# Shaping a minibinder for an MmcQ/YjbR family protein

A tryptophan sits on a strand of this MmcQ/YjbR family DNA-binding protein, just past a loop rich in histidine and lysine. The starting binder, a helical protein of 93 residues, lies against this site. Every structure and binding effect here is computed, and none is measured.

Target: MDARALNTAATSRAEELPGAERENPFGPEWDVYKVRGRVFLLVPLDGTGRITLKSHPDDAVALRETFADIVPGYHMNKKHWITLLPGDSLEEGLVTELVTESYLLVVEKLPRAQRPVDPDLFGRGPATDAAAPTA

Starting binder: QPPPPATPAEVEVNTRRVKELIEELEEAVRQGDGSRAFDIMGEITDLFQFHGVDVDALSPEEIDSIRRNRSEWGGWDEEEFEDLFDDARRLAQ

Predicted structure:
Amino acid sequence: MDARALNTAATSRAEELPGAERENPFGPEWDVYKVRGRVFLLVPLDGTGRITLKSHPDDAVALRETFADIVPGYHMNKKHWITLLPGDSLEEGLVTELVTESYLLVVEKLPRAQRPVDPDLFGRGPATDAAAPTA
Amino acid sequence: QPPPPATPAEVEVNTRRVKELIEELEEAVRQGDGSRAFDIMGEITDLFQFHGVDVDALSPEEIDSIRRNRSEWGGWDEEEFEDLFDDARRLAQ
Repeated sequence: MDARALNTAATSRAEELPGAERENPFGPEWDVYKVRGRVFLLVPLDGTGRITLKSHPDDAVALRETFADIVPGYHMNKKHWITLLPGDSLEEGLVTELVTESYLLVVEKLPRAQRPVDPDLFGRGPATDAAAPTA
Repeated sequence: QPPPPATPAEVEVNTRRVKELIEELEEAVRQGDGSRAFDIMGEITDLFQFHGVDVDALSPEEIDSIRRNRSEWGGWDEEEFEDLFDDARRLAQ
């Protein structure tokens, strides 16, 4: 995926996620997507298309070993964050899945009353019902 | 794989650098300079995670500054902080 395609795939998904809001807490060079004040996606506006998102630590290791275009998270805790690069190893479906997983990892850390979705049911993989009431 | 442990001299230099960066972070936040705050937080994180810092030499106020600024700018995640401090302690052995 080129930089524009990668950026568009990630931001289009982030903007669909319930309770997601775009902010610029780090100035005009970054779009930052938050849910209930917590970051789940960082998007540079410098044309590089390099996006940073949260991943489970075991998944972060496996993803970096599997995909040439996945590297440790820029400026973030590298056990918990990855950066996606433009290149030939990533497809839109994976990008969309990783944005959703980052969002759910953040949502599950919220107090139950503040969660915009049930992270156990929302956006589950194709092997299970995505959400019991909305499948 | 994790980097090798830092020498005592490296740990002292890195710990002093973190203390300086915490002061710079507080100034950037006071000025509303989010871009500078983000870069400083990134540098602090890398020092903890890859270079070795004497976490026990940081004051409670310095530790609270790191926790608070991560919570205000990027959301709060205690697991990330615990892992970060564990990494720093391991590297400073």

Swaps are always in the binder, and each mutant is compared with the working design, the best so far.

## G42T and F50L

In helix 2, Gly42 grazes the target's His75, and Phe50 rests on its Lys78. Does the binder bind better with both swaps? Yes, the prediction improves, and this becomes the working design.

Thr42 hydrogen-bonds to His75, which loses its bond to the binder's Asp39, while Leu50 still meets Lys78. Threonine may fill space that glycine left empty, though neither swap is tested alone.

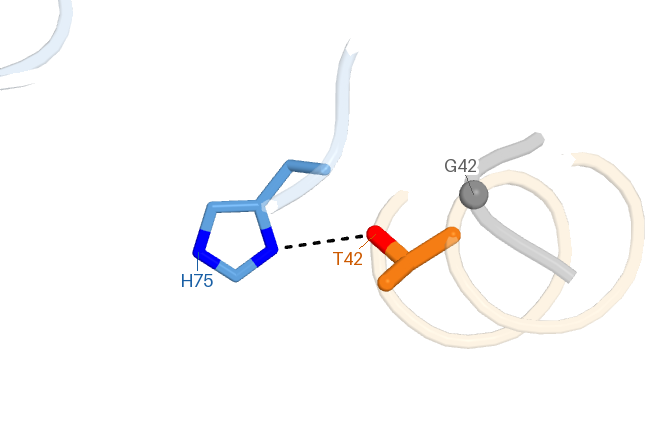
G42T beside the target's His75, with the old side chain gray, the new one orange and target residues blue. These views use one predicted model apiece and draw its polar contacts as dashes; some don't hold up in repeat predictions, and the text doesn't count them.

## S35K and E80S

Ser35 skims the target's Phe26 and Glu29. Glu80, in helix 4, forms a salt bridge with Lys54, hydrogen-bonds to Trp81 and Asn77, and touches His80. Which way would these swaps move binding? Sharply downward, by prediction.

Lys35 pairs with Glu29, but Ser80 holds only Asn77. Losing the Lys54 and Trp81 links plausibly outweighs that gain.

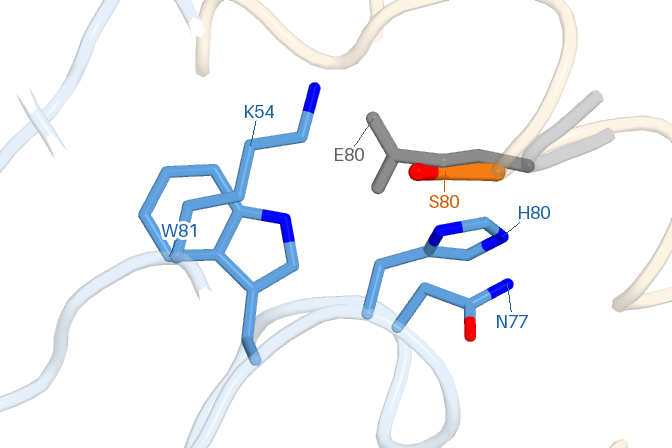
E80S near the target's Lys54, Asn77, His80 and Trp81.

## E79S

Glu79 leans on the target's His80. Before we order serine here, would it hurt? No, it is predicted to be essentially neutral.

Ser79 only brushes Lys79 and His80, and the pose shifts, suggesting the old contact contributes little. The working design stays.

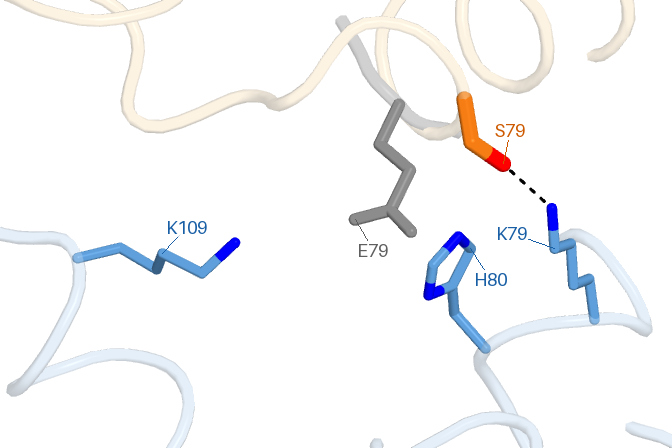
E79S with the target's Lys79, His80 and Lys109.

## F38M and D77S

Phe38 nestles among the target's Phe26, Trp30 and His75, while the binder's loop residue Asp77 bridges Lys54 and Lys109. Does this mutant bind better? No, computed binding is far worse.

Met38 keeps the same neighbours, but Ser77 has no steady partner. The lost charge may be responsible, as may the lost aromatic ring.

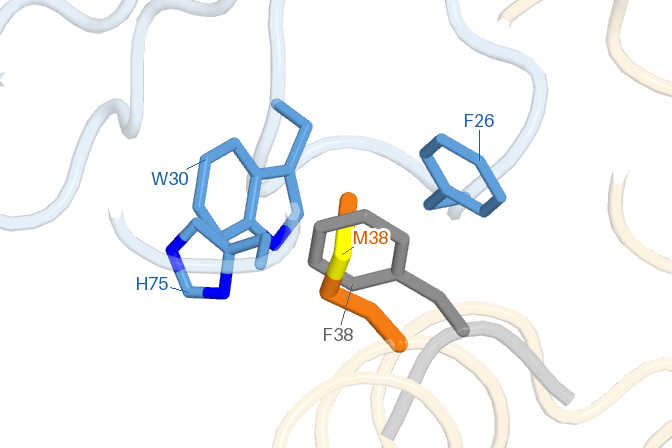
F38M among the target's Phe26, Trp30 and His75.

## E79W

Suppose Glu79, against the target's His80, became tryptophan: where would binding go? Probably nowhere; the prediction stays flat.

The binder adopts a different pose, with no lasting contact for Trp79. The position seems tolerant, and the swap is not kept.

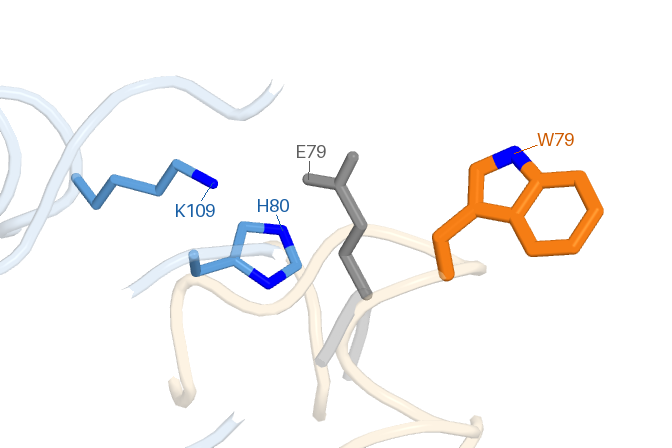
E79W near the target's His80 and Lys109.

## D87W

Asp87, in helix 4, forms a salt bridge with the target's Lys79. Would tryptophan hurt? Yes, predicted binding suffers.

Trp87 finds no stable contact and the pose shifts. A neutral ring apparently cannot replace an acid facing this lysine.

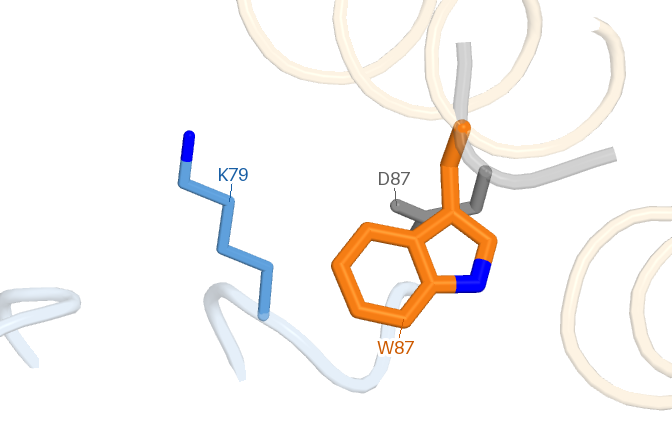
D87W beside the target's Lys79.

## E80N

Glu80 links the target's Lys54, Asn77, His80 and Trp81. Is binding better with asparagine? No, it is predicted to be far worse.

Asn80 bonds to Asn77 and His80 but loses Lys54 and Trp81. The pose shifts, and the binder's Asp77 lets go of Lys109. This lone swap suggests that glutamate's charge, reach or both matter.

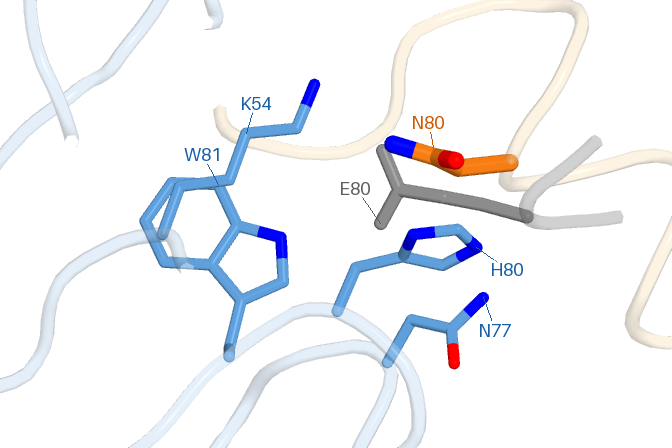
E80N with the target's Lys54, Asn77, His80 and Trp81.

## Q49K

Gln49, in helix 2, hydrogen-bonds to the target's Asn77 and the backbone of Lys78. With lysine there, which way would binding move? Steeply down, in the model.

No reliable pose emerges. Glutamine's amide can both donate and accept hydrogen bonds, whereas lysine only donates and probably brings unwelcome charge to this basic loop.

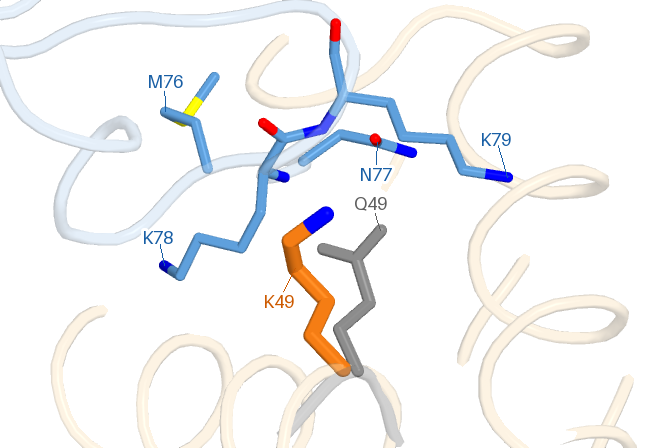
Q49K laid onto the earlier design's pose, by the target's Met76, Asn77, Lys78 and Lys79.

## T45V, G75H and W76Y

Thr45 skims the target's His75, Met76 and Asn77. In the binder's loop, Gly75 grazes Arg38 and Trp76 lies against Met76 and Asn77. Would these swaps do harm? Yes, predicted binding suffers greatly.

Val45 stays peripheral, the new histidine reaches the target's Gly37, Arg38 and Val39, and Tyr76 adds a bond to Asn77's backbone. These contacts don't explain the drop.

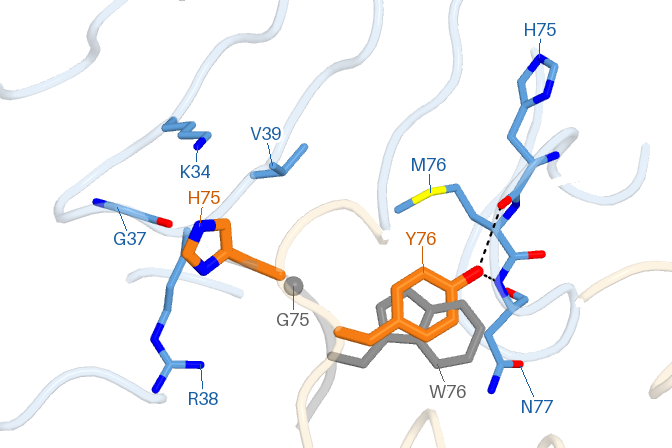
W76Y and G75H near the target's Gly37, Arg38, Val39, Met76 and Asn77.

## E80R

Glu80 pairs with the target's Lys54 and bonds to Trp81. Does arginine bind better? No, the prediction is far worse.

The model cannot place the binder with confidence. Reversing the charge likely turns attraction to Lys54 into repulsion.

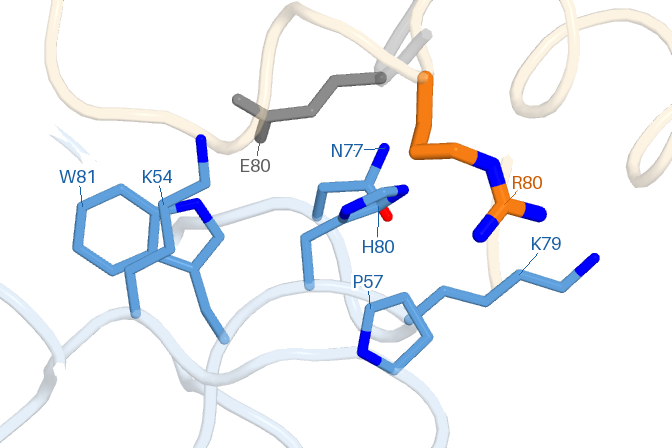
E80R laid onto the earlier design's pose, near the target's Lys54, Asn77, His80 and Trp81.

## D77G and E80L

Asp77 and Glu80 both pair with the target's Lys54, and Asp77 also reaches Lys109. Where would glycine and leucine take binding? Far downward, the model says.

No dependable pose is found, presumably because neither replacement can balance those lysines.

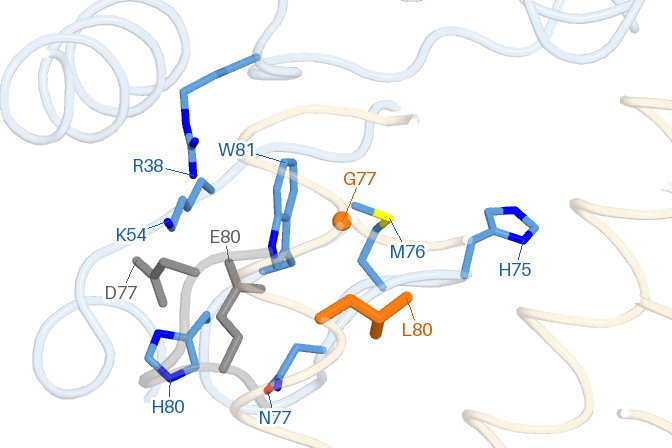
E80L and D77G laid onto the earlier design's pose, near the target's Lys54, Asn77, His80 and Trp81.

## S35A and E80K

Ser35 lightly touches the target's Phe26 and Glu29, while Glu80 holds Lys54 and Trp81. Would ordering this pair cost us binding? Yes, heavily, by prediction.

The pose is uncertain. Given the arginine mutant, positive charge at position 80 is the likelier cause.

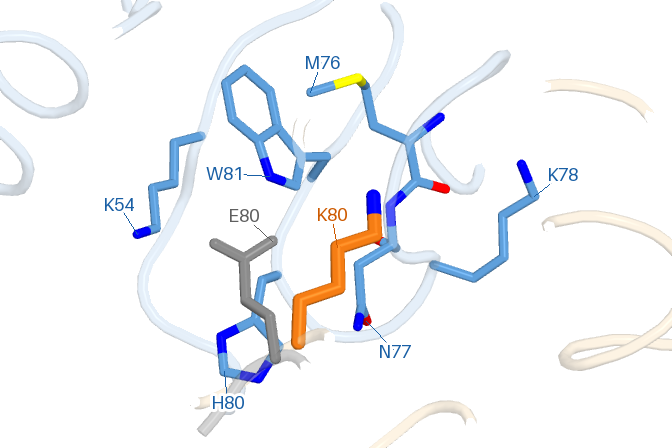
E80K laid onto the earlier design's pose, near the target's Lys54, Asn77, His80 and Trp81.

## R70H

Arg70, in helix 3, hydrogen-bonds to the backbone of the target's His75. Is binding better with histidine? Yes, computed binding improves, and the swap joins the working design.

His70 makes no steady contact, so contacts don't account for the gain. Shedding positive charge near a basic surface might help.

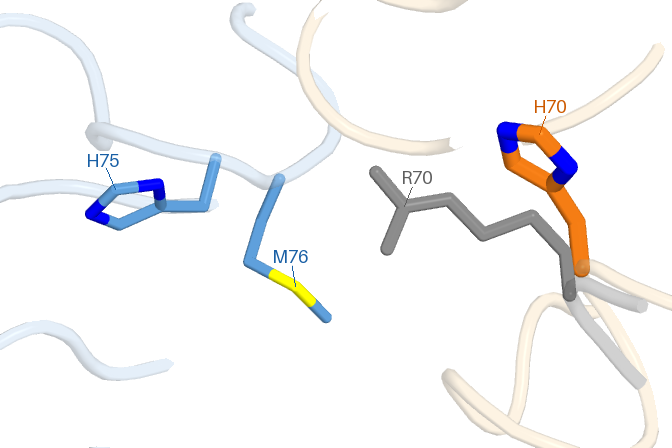
R70H near the target's His75 and Met76.

## E62Q, G74L and E79D

In helix 3, Glu62 has no regular partner and Gly74 brushes the target's Val39 and Met76. Glu79 now pairs with Lys109. Which way would binding move with all three swaps? Upward, most likely, and the working design takes them all.

Leu74 settles against Phe26 and Met76, Asp79 keeps the salt bridge, and Gln62 stays free. Added hydrophobic packing is a plausible reason, though no mutant isolates it.

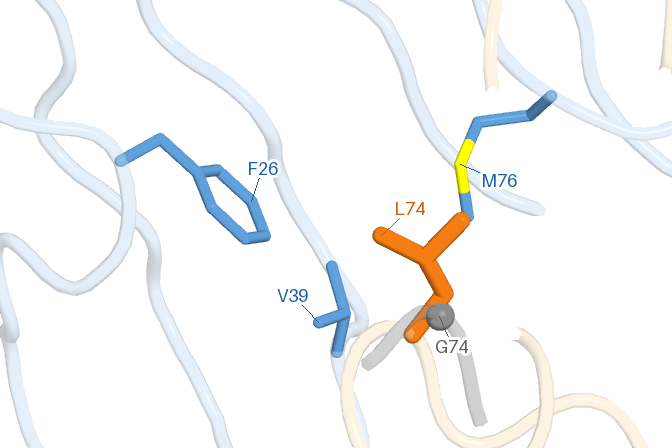
G74L among the target's Phe26, Val39 and Met76.

## S35R, L74I and D83S

Ser35 skims the target's Pro25 and Phe26, Leu74 meets Phe26 and Met76, and Asp83 touches Lys79 and bonds to His80. Would these swaps hurt? No, predicted binding is about the same, and the working design stands.

Arg35 pairs with Glu29, Ile74 trades Phe26 for Val39, and Ser83 bonds to Asn77 and His80. Gains and losses may cancel.

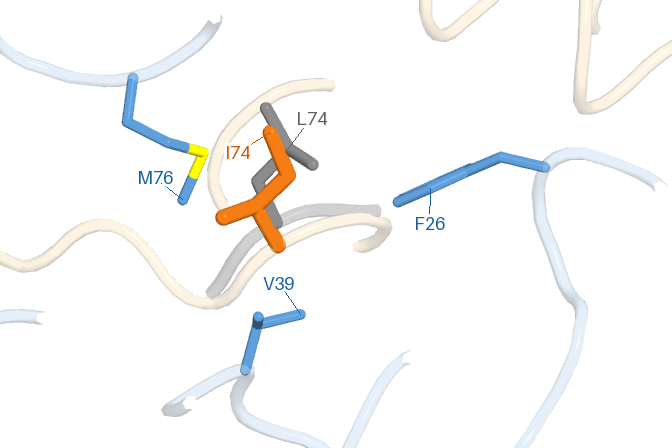
L74I among the target's Phe26, Val39 and Met76.

## L74A and E80I

Leu74 covers the target's Phe26 and Met76, and Glu80 ties together Lys54, Asn77, His80 and Trp81. Does this mutant bind better? No, it is predicted to be far worse.

Ala74 loses Met76, and Ile80 loses Lys54 and Trp81. Both may contribute, although the second loss echoes earlier swaps of Glu80.

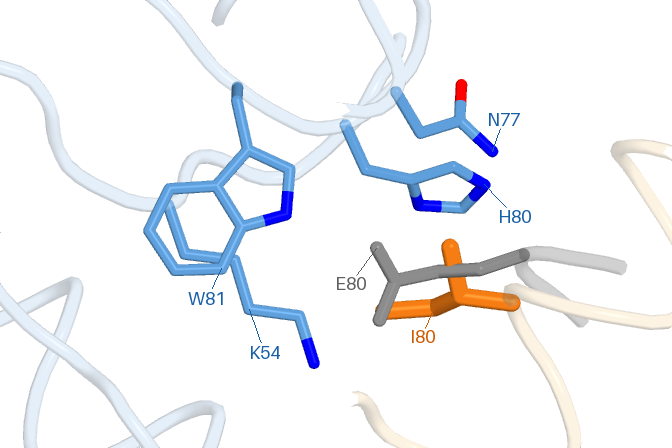
E80I with the target's Lys54, Asn77, His80 and Trp81.

## What this target wants

The best design carries G42T, F50L, E62Q, R70H, G74L and E79D. It is predicted to bind far better than the start, with a confidently modelled interface.

Final binder: QPPPPATPAEVEVNTRRVKELIEELEEAVRQGDGSRAFDIMTEITDLFQLHGVDVDALSPEQIDSIRRNHSEWLGWDEDEFEDLFDDARRLAQ

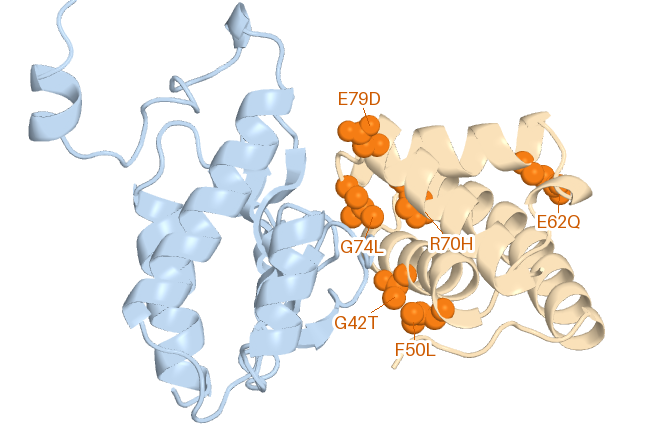
The final complex, with the target pale blue, the binder pale orange and side chains that differ from the start as orange spheres.

The predictions favor acids facing the target's lysines. Glu80, which meets Lys54 and Trp81, is the clearest case, since every mutant replacing it fares far worse. Asp87 suits Lys79, and Asp77 spans Lys54 and Lys109, though it is never swapped alone. Binder position 79 is forgiving.

They also favor Gln49's neutral amide against the target's Asn77 and Lys78. With less direct evidence, they support a small polar Thr42 against His75, an aromatic Phe38 by Phe26 and Trp30, and leucine or isoleucine at 74 against Met76.

Avoid positive charge at binder positions 49 and 80, tryptophan at 87, and assuming that more contacts mean better predicted binding.